Substitutions in an antibody Fv against an Arc family DNA-binding protein

The starting design is an antibody Fv modelled against the helical C-terminal region of an Arc family DNA-binding protein from Acetobacteraceae. All structures and changes in binding described here are computed predictions, not laboratory measurements.

Target sequence: MATDDVQFRIRLNPHLKSRLENIAEEEGRSLNAEIARRLESSLDSFRYTKRDEWIDRLSGLNEWLLEIDEQMRRFSLMLPEVSSRPDMEKLLRPIIIAKMASLQKERDRLCDEEIHIRSKIRAYDNH

Starting design: VH: QVQLKQSGPGLVQPSQSLSITCTVSGFSLTDYYVHWVRQSPGKGLEWLGVIFNNGNTTYNTPFTSRLSINKDNSKSQVFFKMNSLQSNDTAIYYCARENIDDPGNLDYWGQGTLVTVSA VL: DILLTQSPVILSVSPGERVSFSCRASQSVSSFLHWYQQRTNGSPRLLIKYASRSADGIPSRFSGSGSGTDFTLSINSVESEDIADYYCQQGDSDPLTFGAGTKLELK

Modelled complex:
Amino acid sequence: MATDDVQFRIRLNPHLKSRLENIAEEEGRSLNAEIARRLESSLDSFRYTKRDEWIDRLSGLNEWLLEIDEQMRRFSLMLPEVSSRPDMEKLLRPIIIAKMASLQKERDRLCDEEIHIRSKIRAYDNH
Amino acid sequence: QVQLKQSGPGLVQPSQSLSITCTVSGFSLTDYYVHWVRQSPGKGLEWLGVIFNNGNTTYNTPFTSRLSINKDNSKSQVFFKMNSLQSNDTAIYYCARENIDDPGNLDYWGQGTLVTVSA
Amino acid sequence: DILLTQSPVILSVSPGERVSFSCRASQSVSSFLHWYQQRTNGSPRLLIKYASRSADGIPSRFSGSGSGTDFTLSINSVESEDIADYYCQQGDSDPLTFGAGTKLELK
């Protein structure tokens, strides 16, 4: 028997303790074994969920980046058409330039977030 | 000032081993990843592998059976060893640094070590 | 492995001209595309990271653009010290891969 377990004390609501005792007896385990099993399962679930959260966020970022890039492409195609008409150039060109600048700033912010998330995943996977 | 300085092995006989030491300064090996990349006329720039800050390694698939990367954090040294060299392993070998917080690019490179495998 | 195709193989320009280098990826690399300069007998030098971000100490005449699969490095006014080989590299997935390079030379 290898015993590297440590001891500590916690306070439990008496009803919670009774529920755990009943479950442990039903499953043929000690109270300590039932608590340890549930804590270990909880930690595994939390750890798995954190990486999954990062992956889900990354997927959402990539979808948003594609939308921004498509909008940027459309504006860049409009500039020659607007510039070829003096009446439209004076009115619309400054608006298109301002919208493209705003899109670029949002793109930079999303890229920063993607870089951060990828560095977290890379560190997590190689720990 | 960040520097990566490489030892220079020179001429190697076929089937022999190559060893290169990359000595770093201006940063700690516990805070950065170190990559190895080679450059040859036939294949250009070719990624070989990486050693992570914790000492874990990943190798490019063709090299997994004959490549070993190790380090000594206290000496600021990374060790590259490749076995069973052939003539097509003739190349300039580089060590290069990856910033953990800025993944995927190599911001500082060693001076390179020319390795010639005799025909 | 992600293939990076650089074009053209050689660019010949006069000093002061604008020049552009092309890199295409065989699949999306998002913005994880980086550019390096290598002078004769020198090591690669990081110029542009994440498609459009200047590395430390890089002159403002260098700029980059693109995302997904199509990327461009530009020099808005070429200087004689810019004579070098230029490589793109993707950092999206292992193994890291490099383009075959574009040589910049003066007319």

Binder residues carry the prefix H: for the heavy chain or L: for the light chain, and target residues have none. Numbering runs sequentially along each chain rather than following an antibody scheme.

The heavy chain covers the end of the target's last helix. H:Y33, H:F52 and H:E98 gather around R122, H:P103 rests on S119, and H:N54 and H:N56 hydrogen-bond to the backbone of N126. The light chain lies further back along the helix, with L:F32 and L:Y50 against I115. Around them, L:S30 hydrogen-bonds to E114, L:S31 to R107, and the framework residue L:S67 to D69 and R107, while L:R53 pairs with D112 and L:D92 with R118. This design is the first running best.

Trial 1. H:Y33->R replaces a CDR-H1 tyrosine that packs against R122. The variant is predicted to bind much more weakly, and it takes up no reliable pose. An aromatic ring can lie along an arginine side chain, whereas a second arginine probably brings charge repulsion.

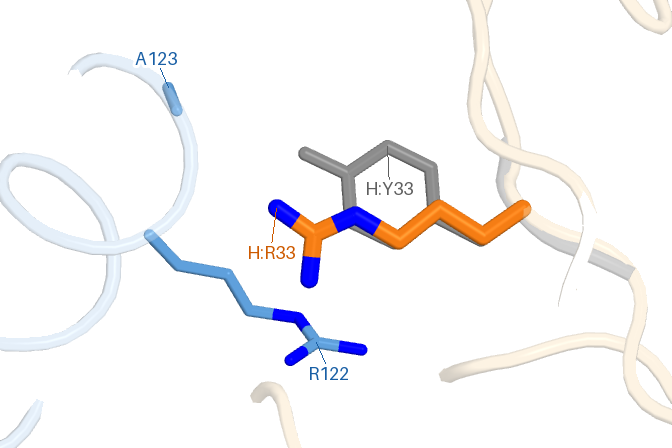
H:Y33->R overlaid on the earlier pose near R122 and A123, with the old side chain gray, the new one orange and target residues blue. In every panel, a dashed line is a polar contact in that particular model; the text follows the consensus of the predictions, so the two can differ.

Trial 2. L:Y50->R changes the CDR-L2 residue that rests on I115. Predicted binding is greatly reduced. The model cannot place the binder with confidence, plausibly because a flexible, charged side chain covers the hydrophobic isoleucine less well than a ring.

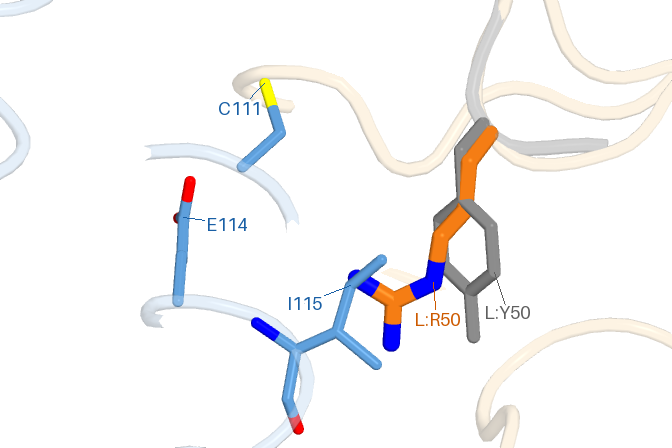
L:Y50->R overlaid on the earlier pose, with C111, E114 and I115.

Trial 3. H:Y33->E puts an acid in place of the tyrosine lying against R122. The predicted effect is strongly negative, with no dependable pose. Although glutamate could in principle pair with R122, both charges have now fared badly here, which suggests that the ring's packing is what matters.

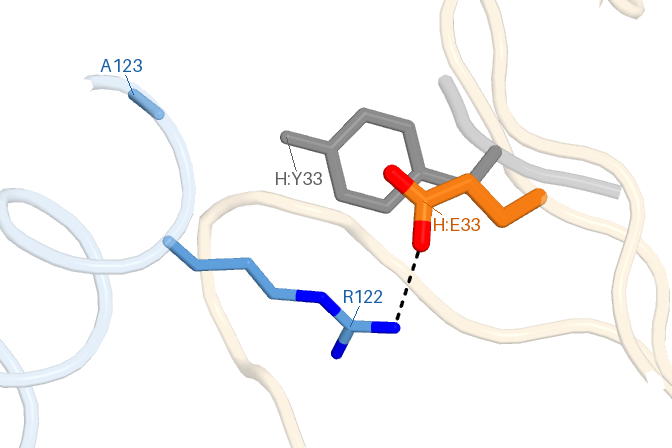
H:Y33->E beside R122 and A123.

Trial 4. L:F32->D alters a CDR-L1 phenylalanine that packs on E114, I115 and R118. The substitution is predicted to be highly deleterious, and the binder's placement becomes uncertain. Aspartate likely leaves the hydrophobic surface uncovered while bringing a negative charge close to E114.

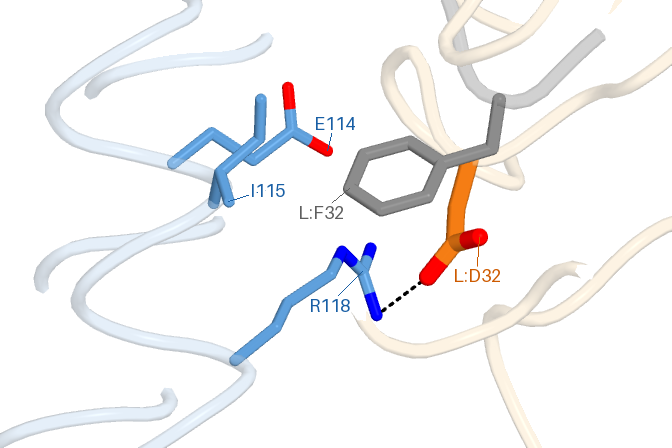
L:F32->D with E114, I115 and R118.

Trial 5. H:N54->Q lengthens the CDR-H2 amide that hydrogen-bonds to the backbone of N126. The variant is predicted to bind more tightly and becomes the running best. The glutamine makes no persistent contact with the target, so the contacts do not explain the gain, though the original hydrogen bond appears dispensable.

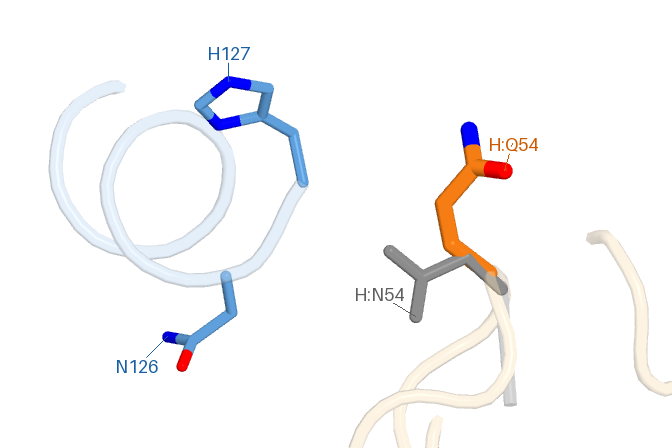
H:N54->Q near N126 and H127.

Trial 6. L:D94->I replaces a CDR-L3 aspartate that, in the running best, forms a salt bridge with R122. Predicted binding is sharply reduced, and no clear pose emerges. Isoleucine cannot pair with the arginine, so the lost charge partner is the likely cause.

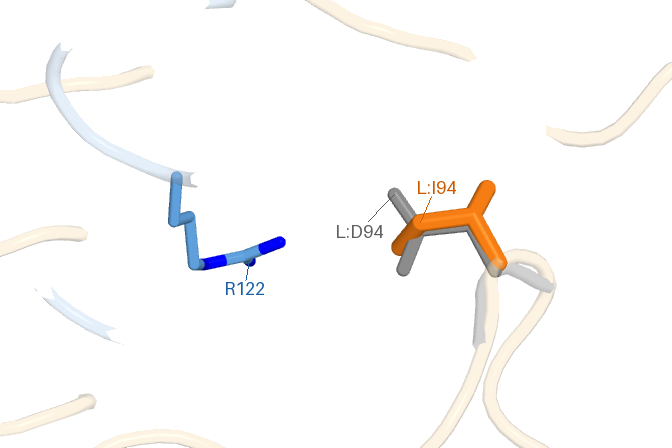
L:D94->I overlaid on the earlier pose, next to R122.

Trial 7. H:T58->I changes a CDR-H2 residue that only grazes N126, and L:S30->E changes the CDR-L1 serine bonded to E114. Together they are predicted to be strongly deleterious, leaving the complex without a settled pose. Repulsion between the new glutamate and E114 is a reasonable explanation, but neither substitution is tested alone.

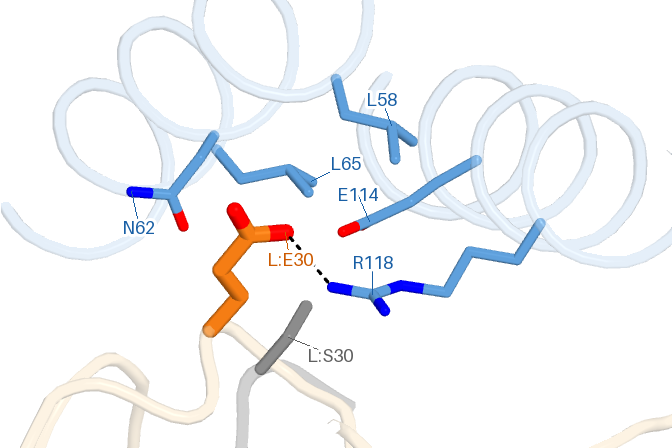
L:S30->E among L58, N62, L65, E114 and R118 of the target.

Trial 8. H:F52->W enlarges the CDR-H2 ring that packs on R122 and N126, while L:S31->F replaces the CDR-L1 serine bonded to R107. Predicted binding is improved, and both substitutions enter the running best. H:W52 keeps the same partners. L:F31 gives up the bond to R107 and packs on L65, C111, E114 and I115, and the neighbouring L:S30 loses its bond to E114. Covering this largely hydrophobic patch between helices may outweigh the lost hydrogen bonds, although the tryptophan could also contribute.

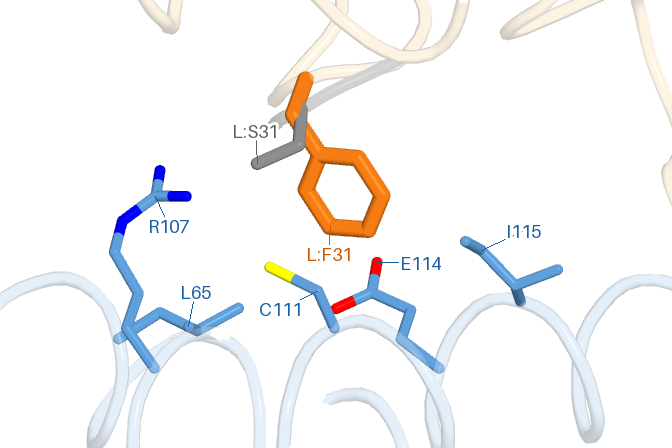
L:S31->F with L65, R107, C111, E114 and I115.

Trial 9. L:D92->N removes the charge from a CDR-L3 residue that holds R118 through a salt bridge and a backbone hydrogen bond. Predicted binding is essentially unchanged, so the aspartate stays. The asparagine still hydrogen-bonds to R118, suggesting that a neutral polar partner is enough here.

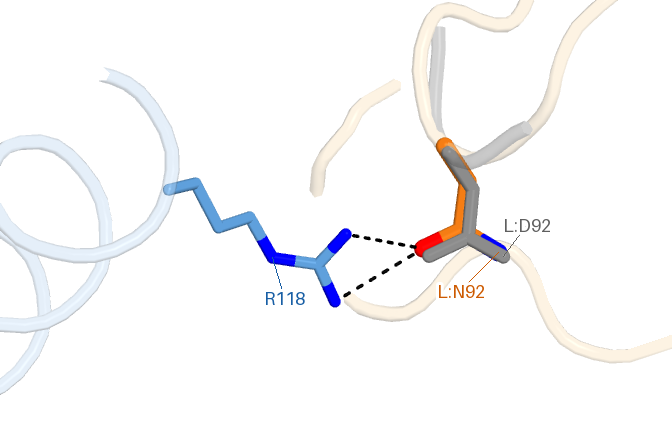
L:D92->N beside R118.

Trial 10. H:Q54->N restores the original residue at a position now without a stable contact, and H:D102->E lengthens a CDR-H3 acid that brushes I115. The pair is predicted to be neutral and is not carried forward. H:N54 regains its bond to the N126 backbone, while H:E102 remains at the margin of I115. The restored bond brings no evident benefit, consistent with trial 5, though the two substitutions could offset each other.

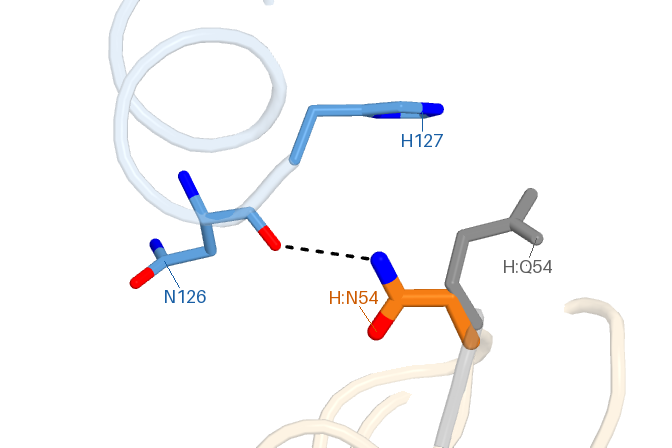
H:Q54->N near N126 and H127.

Trial 11. H:N56->Y replaces a CDR-H2 asparagine bonded to the N126 backbone, and L:F32->E replaces the ring now packing on E114 and R118. This variant is predicted to bind far more weakly and has no trustworthy pose. An acid at L:32 echoes trial 4 and could account for the result, so the effect of the tyrosine remains unknown.

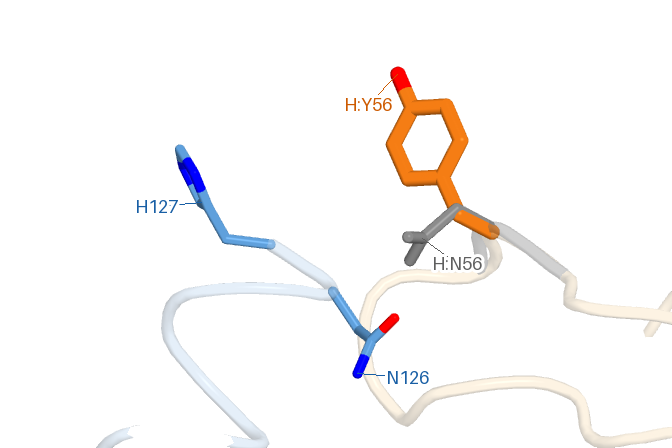
H:N56->Y overlaid on the earlier pose, with N126 and H127.

Trial 12. L:R53->W changes a CDR-L2 arginine that forms a salt bridge with D112 and a hydrogen bond to the backbone of D108. The predicted effect is large and negative. The tryptophan packs on C111 and I115 instead. In the heavy chain, H:P103 gains I115 but loses R118, and H:E98 stops packing on R122. The added hydrophobic contact apparently cannot make up for losing the polar anchor and disturbing the rest of the interface.

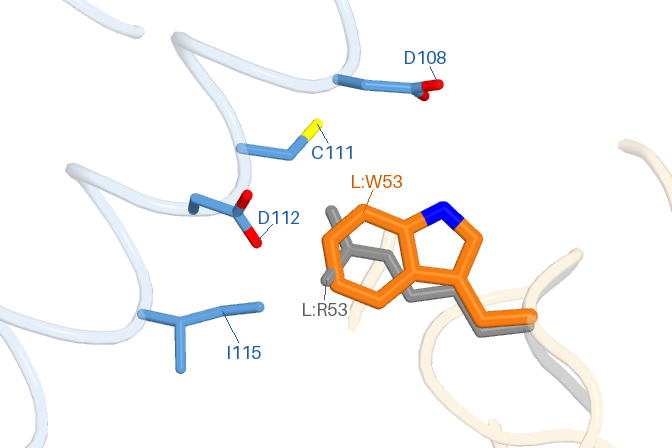
L:R53->W with D108, C111, D112 and I115.

Trial 13. L:F31->N replaces the ring on L65, C111, E114 and I115, and L:F32->Y adds a hydroxyl to the ring on E114 and R118. Predicted binding is much reduced, and the model finds no convincing arrangement. Uncovering the hydrophobic patch may be responsible, but the design held a pose with a small polar serine at L:31, so the hydroxyl at L:32 may also fit poorly.

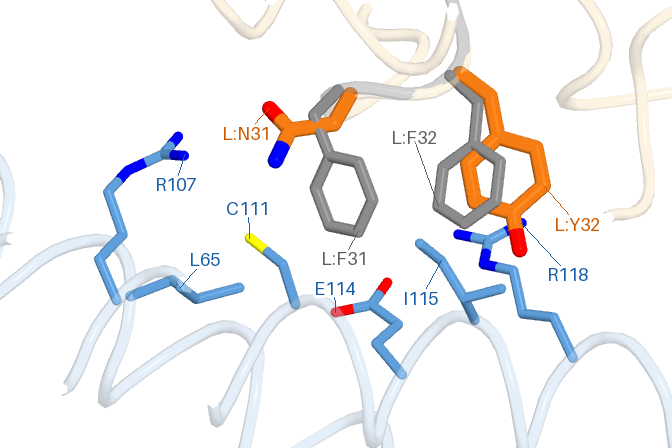
L:F31->N and L:F32->Y overlaid on the earlier pose, with L65, R107, C111, E114, I115 and R118.

Trial 14. H:E98->D shortens a CDR-H3 glutamate that both packs against R122 and forms a salt bridge with it. The substitution is predicted to be strongly deleterious. The aspartate keeps the salt bridge but not the packing, and L:D94 loses its own bridge to R122. H:P103 shifts from R118 to R122, and H:W52 gains a hydrogen bond to N126. The glutamate's length probably holds R122 where both acids can reach it.

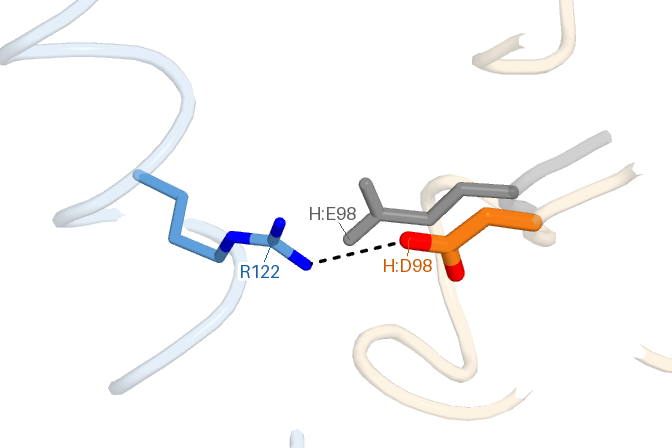
H:E98->D beside R122.

Trial 15. L:S30->H replaces a serine that now only skims N62, E114 and R118. The variant is predicted to bind more tightly and takes over as the running best. The histidine packs against N62 and hydrogen-bonds to it. Its longer, polar side chain seems to reach a neighbouring helix that serine hardly engages, without placing an acid near E114.

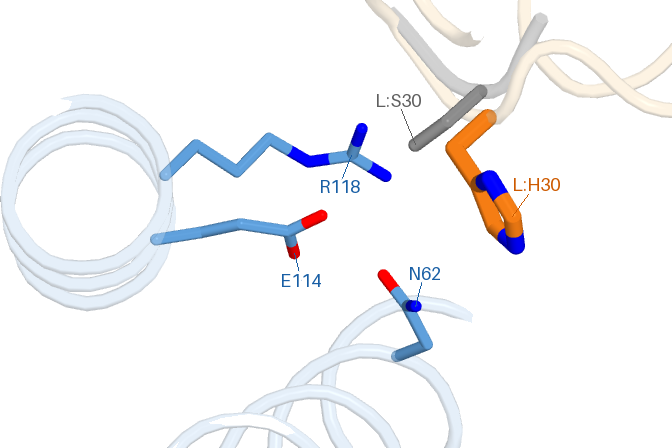
L:S30->H with N62, E114 and R118.

Trial 16. Both substitutions lie in CDR-H3: H:D102->N neutralizes the acid at the edge of I115, and H:P103->R replaces the proline packed on R118 and S119. The predicted effect is strongly negative, with no well-defined pose. An arginine near R118 and R122 may be repelled, and removing proline may loosen the loop, but the lost acid could play a part too.

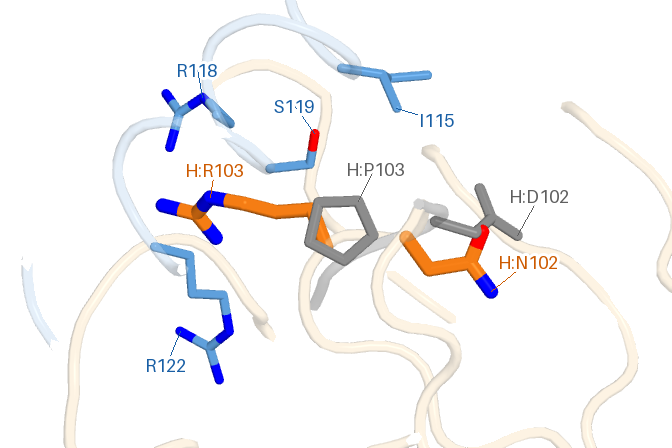
H:D102->N and H:P103->R overlaid on the earlier pose, with I115, R118, S119 and R122.

The best design overall is that of trial 15, which carries H:F52->W, H:N54->Q, L:S30->H and L:S31->F. It is predicted to bind much more tightly than the starting design. Its interface is modelled with confidence, and H:Q54 now packs on H127.

Final design: VH: QVQLKQSGPGLVQPSQSLSITCTVSGFSLTDYYVHWVRQSPGKGLEWLGVIWNQGNTTYNTPFTSRLSINKDNSKSQVFFKMNSLQSNDTAIYYCARENIDDPGNLDYWGQGTLVTVSA VL: DILLTQSPVILSVSPGERVSFSCRASQSVHFFLHWYQQRTNGSPRLLIKYASRSADGIPSRFSGSGSGTDFTLSINSVESEDIADYYCQQGDSDPLTFGAGTKLELK

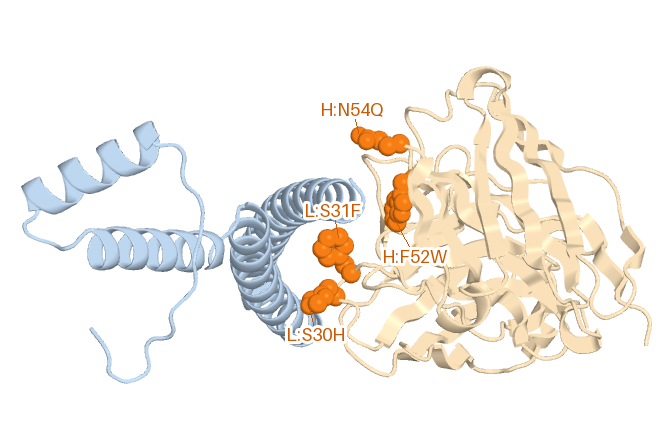
The final complex, with the target pale blue, the binder pale orange and side chains that differ from the start shown as orange spheres.

Against this target, the predictions favor a binder that encloses R122 with both rings and acids: aromatic residues at H:33 and H:52, a full-length glutamate at H:98 and aspartate at L:94. They also favor aromatic cover over I115 and its surroundings, from L:F32 and L:Y50, with L:F31 extending toward L65 and C111. Phenylalanine at L:31 and tryptophan at H:52 are supported only as a pair. At the edges, the preferred residues are arginine at L:53 for D112, histidine at L:30 for N62 and, less clearly, glutamine at H:54. R118 accepts either aspartate or asparagine at L:92.

The predictions disfavor charged residues in place of the rings at H:33, L:32 and L:50, even when an opposite charge lies nearby. They also weigh against shortening H:E98 or trading the salt bridges of L:R53 and L:D94 for hydrophobic side chains. On the weaker evidence of paired substitutions, an acid at L:30 and arginine at H:103 are also best avoided.